Side-chain changes in a minibinder designed against an octanoyltransferase

The target was an octanoyltransferase from Betaproteobacteria, and the binder was a 68-residue miniprotein.

Target sequence: MIKWLARPADYASVWDAMKTFTAARGPGTADEIWLCEHAPVYTLGQVGRPEHLLNPGLIPVVHCDRGGQVTYHGPGQVLAYTLFDLRRAGLYVREYVDMLEQATLATLRELGLEQACRKPGAPGIYVPQPGGELAKIAALGVKVRNGYAYHGLALNIDMDLSPFLGINPCGYEGLRTVDLAACGVRTSVERAGELLAAQLARAHGQAVQQRAAALAGVPG

Starting binder: MKRFYVWNDNDEPVEVTKEEFKELFKELLKKYGAPFAQSPDDDDDDDDAYYEFTTGDKVIYLETRFED

Structure prediction before any mutation:
């Protein structure tokens, strides 16, 4: 199931809803993808350090349980929260992270941004810049409990990127972010979000079908 | 059953003990700094853990898996 939440959605409320869904689900519970935008918020993940939050200004800060360090969410960034049963899909966490990245790359290619790429050891999606550096266009944060995933990914569509200058997750340079608009791609949050959710649903559904076929084909 | 695995880019996952996994995590954290991480809560052993440590030229993976 794919559904839109409020735009803007309150981060803490959505996070609580994801935890509640994940705690209550079982093997028969259908997978969901939640799409939204948040009002401006900094989030500190499991390895997030307060010293990497250089100048938050009036933007609220939430400490949360997702993987990763500090990041920013705000208007013009689509969130895709992937509430997936990884055991039903036959995916380990590494394979799930790879699936999220591949689905995002497929979405960006469909939108005409073919130069987008991955960076080993730094999950997320990046765009080469004229100076040869990579700028991040999509961030991943994951949490998995008993094979049930929540959180997901954030894709930058057309947003105020200046709040990223207020964080320094690697020691310097908040200038390493970009959005689709800055890459010459004009689209809405709605259109990009629907394409992204479709690619995510396809990849996960294909993994579920392949796992089910493999189990049926295994001699007993 | 929760099992514990370690590997780098070019190798297959190798099963280790829970104690070896925890010691290696502490060692890598000290040597390479914070990884890309998804880790269990302190009071819940049922979470899957996943870490990617960048060492300059390779990535070292630590992962728990639920296997029957």
């Amino acid at each position: 199931m794919i559904k839109w939440l409020a735009r803007p959605a309150d981060y803490a409320s959505v996070w609580d809803a994801m935890k509640t869904f994940t705690a209550a689900r079982g093997p028969g519970t259908a997978d969901e993808i939640w799409l939204c935008e948040h009002a401006p918020v900094y989030t500190l993940g499991q390895v997030g350090r307060p010293e990497h939050l250089l100048n938050p200004g009036l933007i609220p800060v939430v400490h949360c349980d997702r993987g990763g360090q500090v990041t920013y969410h705000g208007p013009g960034q689509v969130l895709a929260y992937t509430l997936f049963d990884l055991r039903r899909a036959g995916l380990y966490v590494r394979e799930y992270v790879d699936m999220l990245e591949q689905a995002t790359l497929a979405t960006l290619r469909e939108l005409g941004l073919e130069q987008a790429c991955r960076k080993p050891g730094a999950p997320g999606i990046y765009v080469p810049q004229p100076g040869g550096e990579l700028a991040k266009i999509a961030a991943l944060g994951v949490k998995v409990r008993n094979g049930y995933a929540y959180h997901g990914l954030a894709l930058n569509i057309d947003m105020d990127l200046s709040p990223f200058l207020g964080i320094n997750p690697c020691g310097y340079e908040g200038l390493r972010t970009v959005d689709l608009a800055a890459c010459g791609v004009r689209t809405s949050v709605e259109r990009a979000g629907e394409l992204l959710a479709a690619q995510l649903a396809r990849a996960h559904g294909q993994a579920v079908q392949q796992r089910a076929a493999a189990l049926a084909g295994v001699p007993g | 059953m929760k099992r514990f695995y370690v590997w780098n880019d070019n190798d297959e996952p190798v099963e280790v003990t829970k104690e070896e996994f925890k010691e290696l995590f502490k060692e890598l954290l000290k040597k390479y700094g914070a990884p890309f991480a998804q880790s269990p809560d302190d009071d819940d052993d049922d979470d899957d853990a996943y870490y990617e440590f960048t060492t300059g030229d390779k990535v070292i993976y630590l992962e728990t898996r639920f296997e029957d």

The site on the target comprised a strand running from Leu140 to Arg145, a helical patch around Val93, Arg94 and Val97, and loops bearing Gln46, Val47, Gly67, Gly68, Tyr92 and Pro120 to Pro123. All structures and binding effects were computed, and none was measured. Each mutant was made from the best binder so far, called the incumbent, and compared with it.

Changing binder Tyr50 to Gln was predicted to be about neutral. Both side chains, on the fourth strand, lay against target Val93 and Arg94, suggesting that this contact did not require a ring. The starting design remained the incumbent.

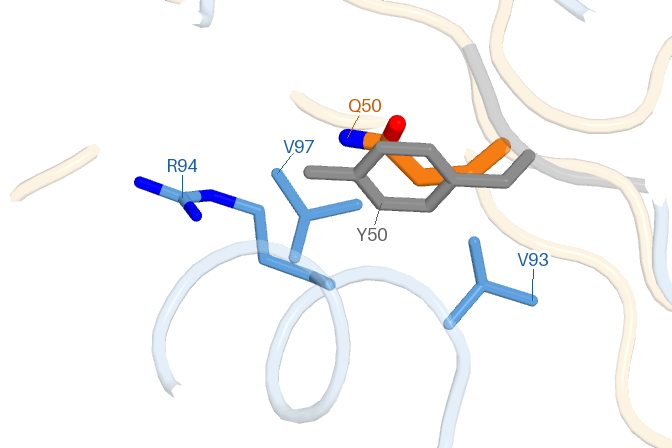
Tyr50 to Gln beside target Val93, Arg94 and Val97, with the old side chain gray, the new one orange and target residues blue. Dashes in these pictures mark polar contacts in a single prediction; the discussion ignores those that don't recur across predictions.

The Gln38 to Phe mutant was predicted to bind less strongly than the incumbent and was dropped. On the third strand, Gln had rested against target Val142, Lys143 and Val144. Phe gave up those contacts and made only a backbone hydrogen bond with target Gly67, while binder Ser39 and Asp41 lost their bonds to target Lys143. The rigid ring may have fitted poorly here.

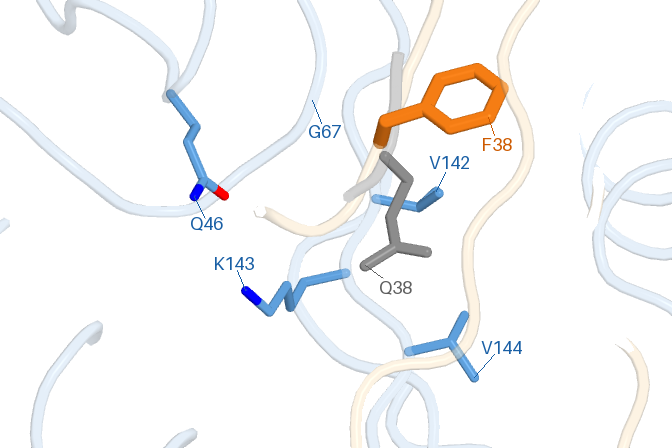
Gln38 to Phe with target Gln46, Gly67 and Val142 to Val144.

Glu52 to Asn left predicted affinity about as it was, and the incumbent stayed. This fourth-strand residue traded contact with target Pro123 for Gly121. Binder Asp46 and Asp48 lost backbone bonds to the target, possibly offset by new packing against target Val144 and Val97.

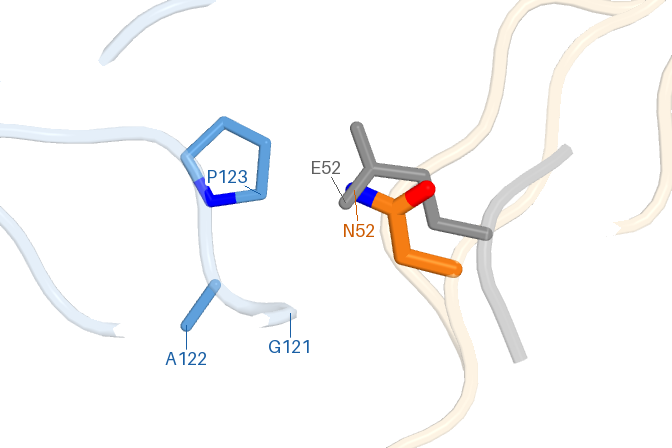
Glu52 to Asn with target Gly121, Ala122 and Pro123.

Carrying Gln38 to Leu, the design was predicted to be a stronger binder, and it became the incumbent. Like Phe, Leu left the target strand, bonded to the Gly67 backbone and cost the neighbouring bonds to Lys143. Unlike Phe, it settled against target Val97 and Pro123, so a smaller aliphatic group probably suited this nonpolar spot. Binder Tyr5 and Trp7 also gained contact with target Tyr92.

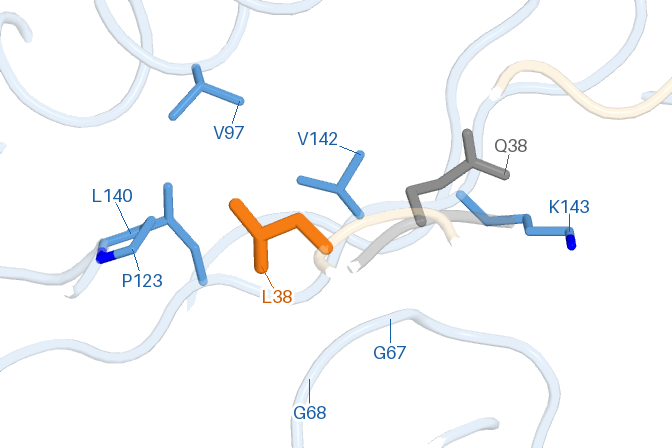
Gln38 to Leu among target Gly67, Val97, Pro123, Val142 and Lys143.

Under Thr54 to Lys, the modelled interface became much weaker, and the change was discarded. Thr, on the fourth strand, had only grazed target Gly121, and Lys found no stable partner. Binder Tyr5 and Trp7 lost contact with target Tyr92. The local contacts did not explain so large an effect, although added positive charge may be unwelcome near a basic site.

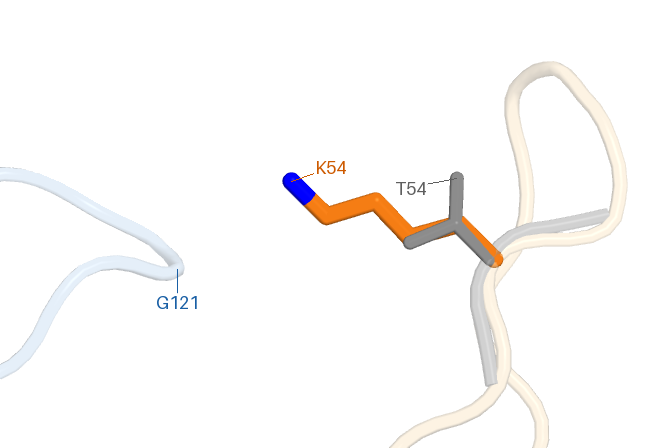
Thr54 to Lys near target Gly121, with the old binder superimposed on the new pose.

For Ser39 to Gly together with Asp48 to Val, the model indicated greatly impaired binding, so neither was kept. Position 39 made only marginal contact before and after. Asp48, on the fourth strand, had hydrogen-bonded to the backbone of target Val144 and Gly147, whereas Val simply lay against Val93 and Val144. Lost bonds or a more flexible third strand could have been responsible, and this mutant could not separate them.

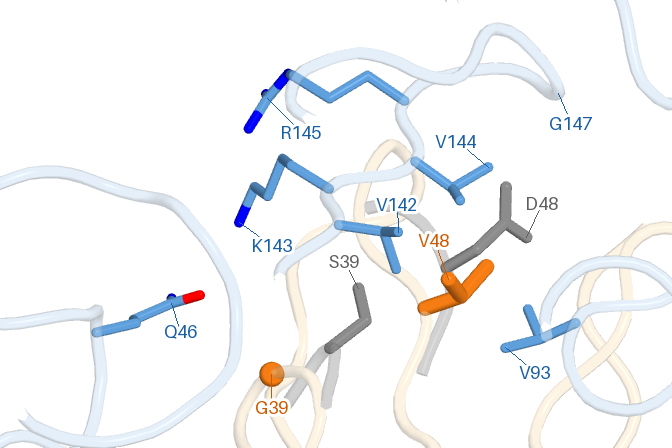
Asp48 to Val and Ser39 to Gly with target Gln46, Val93, Val142 to Arg145 and Gly147.

Asp42 to Glu was a predicted setback and was not retained. In the binder's acidic loop, Asp had formed a salt bridge with target Lys143, but Glu made no lasting contact. Since the charge was unchanged, the extra methylene probably misplaced the carboxylate.

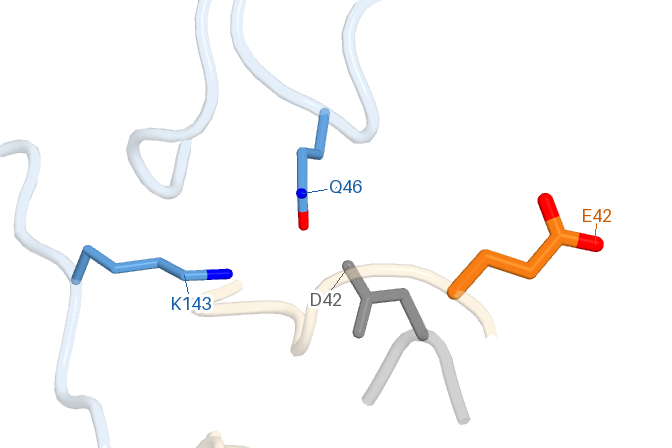
Asp42 to Glu with target Gln46 and Lys143.

The mutant combining Asp48 to Tyr with Glu52 to Asp was predicted to bind far less strongly and was rejected. Asp48 had paired with target Val144, and Glu52 had reached the Gly121 backbone and Pro123. The mutant could not be placed reliably on the target, so its contacts were unknown and neither change could be singled out.

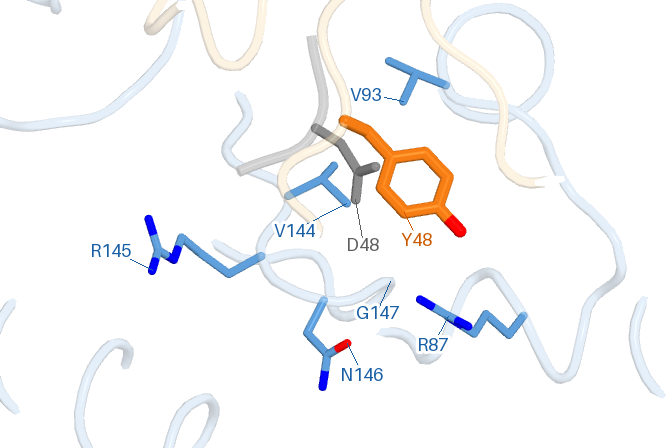
Asp48 to Tyr with target Arg87, Val93 and Val144 to Gly147.

Trp7 to Phe with Glu63 to Phe weakened predicted affinity, leaving the incumbent in place. On the first strand, Trp had spanned target Tyr92, Arg94 and Glu95, while Phe reached only Arg94. On the fifth, Glu63 had hydrogen-bonded to the backbone of target Val93 and Arg94, which a Phe side chain cannot do, and only contact with Tyr92 remained. Those bonds were a plausible loss, but neither change was tested alone.

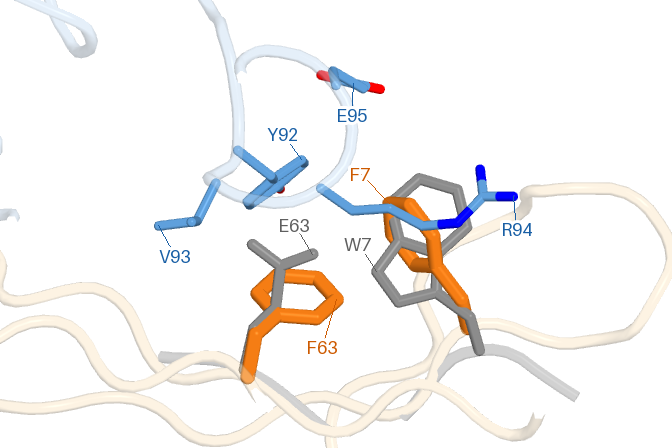
Trp7 to Phe and Glu63 to Phe with target Tyr92 to Glu95.

Carrying Val59 to Ile, the design was expected to be a weaker binder, and Val was kept. The larger fifth-strand residue touched target Gly121 as well as Pro120, but binder Leu38 lost its backbone bond with target Gly67. The added methyl group may have nudged the binder out of position.

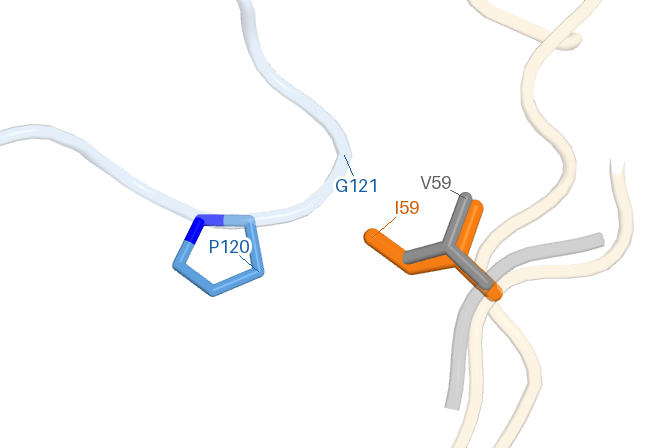
Val59 to Ile against target Pro120 and Gly121.

Under Ser39 to Gln and Asp44 to Leu, the computed interface became weaker, and both were dropped. Ser had made little contact, whereas Gln engaged target Gln46 and Val47. Leu, in the acidic loop, gave up the salt bridge from Asp44 to target Arg145 and found no replacement. The binder also shifted, bringing its Asp41 near the like-charged target Asp65. Either change could have contributed.

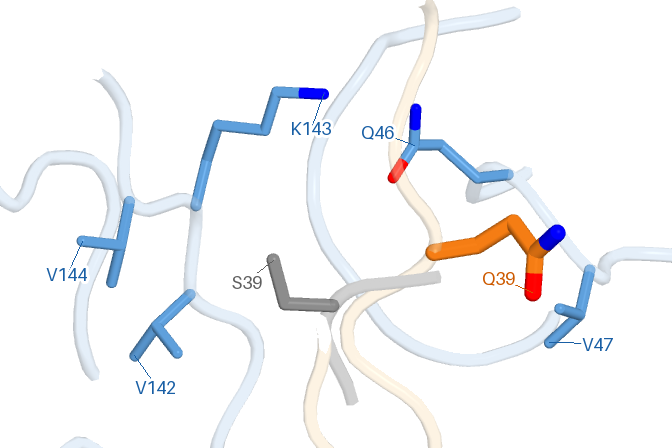
Ser39 to Gln with target Gln46, Val47 and Val142 to Val144.

For Trp7 to Tyr with Phe36 to Glu, the model indicated improved binding, and this mutant became the incumbent. Both residues touched less of the target: Tyr7 kept only Arg94, and Glu36, on the third strand, kept Pro123 but lost Ala122. However, binder Leu38 gained a backbone bond with target Val142, and binder Asp11 and Pro40 met target Arg94 and Arg66, respectively. The binder may have seated better overall, though neither change could be credited alone.

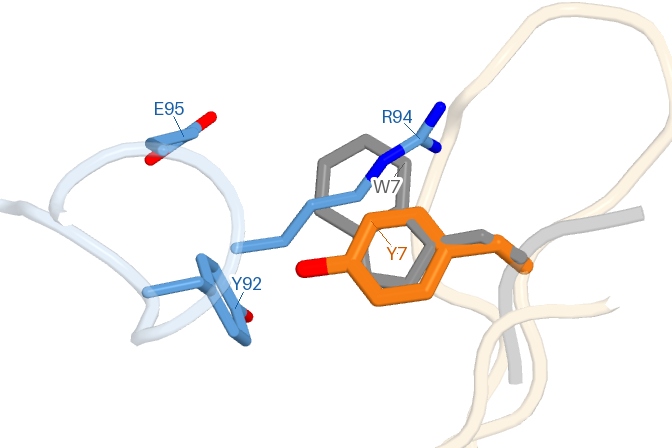
Trp7 to Tyr with target Tyr92, Arg94 and Glu95.

Asp48 to Val, now on its own, was a large predicted setback and was discarded. Val preserved the backbone bond and packing with target Val144 and added Val93, so the local contacts did not account for the result. Farther away, binder Tyr5, Asp11 and Pro13 lost contact with target Tyr92 or Arg94. Every mutant lacking Asp48 had fared much worse, suggesting that a small acidic residue suited this position near the basic target strand.

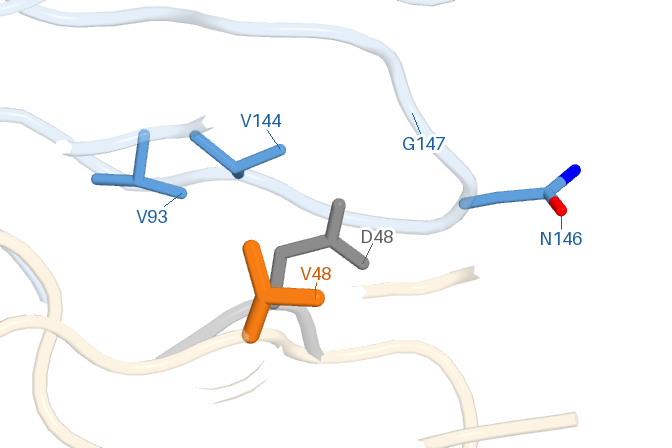
Asp48 to Val with target Val93, Val144, Asn146 and Gly147.

The Ala37 to Thr mutant was predicted to bind more strongly and became the incumbent. Thr retained the backbone hydrogen bond with target Gly68 and added packing against Val47, with no contacts lost elsewhere. Its branched side chain, well suited to a strand, probably filled space that Ala had left open.

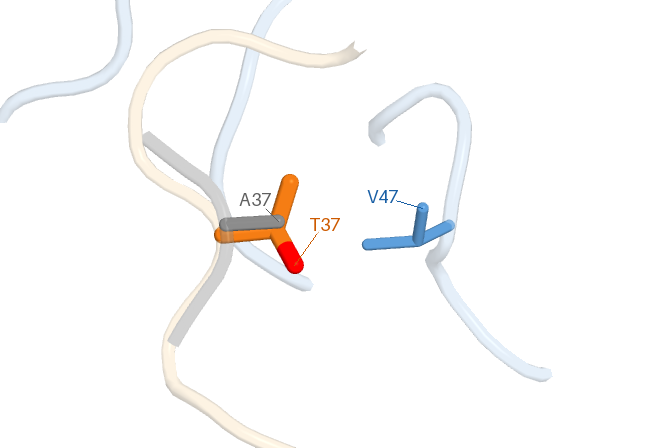
Ala37 to Thr beside target Val47.

Pro40 to Ile sharply weakened predicted affinity and was not kept. Just after the third strand, Pro had nestled among target Gln46, Arg66, Gly67 and Lys143. Ile touched Gln46 and Val47 and made a backbone bond to Lys143, but left Arg66 and Gly67. Binder Asp41 lost its bond to target Gln46, and binder Asp46 its salt bridge with target Arg145. The proline ring may have held the acidic loop in shape.

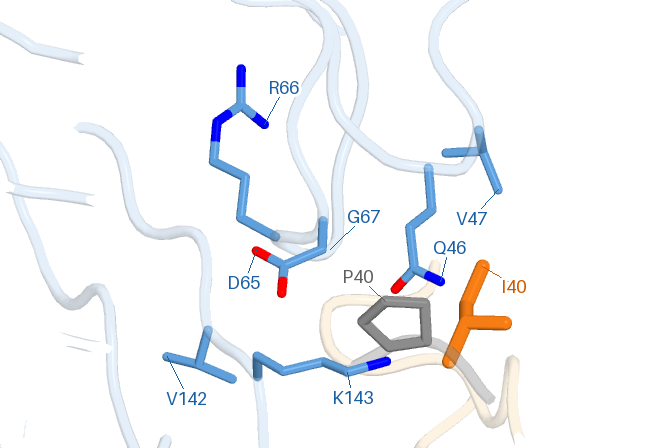
Pro40 to Ile with target Gln46, Val47, Asp65 to Gly67, Val142 and Lys143.

The best design carried Trp7 to Tyr, Phe36 to Glu, Ala37 to Thr and Gln38 to Leu. It was predicted to bind far better than the starting design, with a confidently modelled interface.

Final binder: MKRFYVYNDNDEPVEVTKEEFKELFKELLKKYGAPETLSPDDDDDDDDAYYEFTTGDKVIYLETRFED

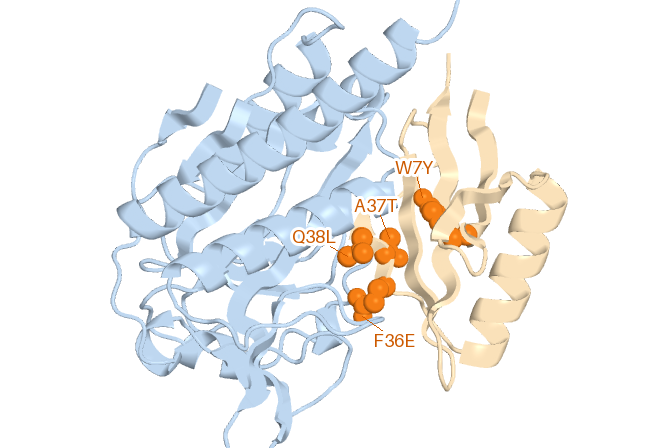
The final complex, with the target pale blue, the binder pale orange and side chains that differ from the start as orange spheres.

Overall, the predictions favored a binder that made backbone bonds with target Gly68, Val142 and Val144 and added modestly sized side chains around them: Thr37 against target Val47, Leu38 against Val97 and Pro123, and Val59 against Pro120. They favored Pro40 leading into an acidic loop facing target Lys143 and Arg145, with Asp kept at binder positions 42 and 48. Binder Glu63 bonded to the backbone of target Val93 and Arg94, although its role was not isolated, and Tyr7 and Glu36 were supported only as a pair. Positions 50 and 52 tolerated Gln and Asn, respectively. The changes to avoid, on these predictions, were extra bulk such as Phe38 or Ile59, a longer acid at 42, Lys at 54, Ile at 40 and hydrophobic replacements for Asp48.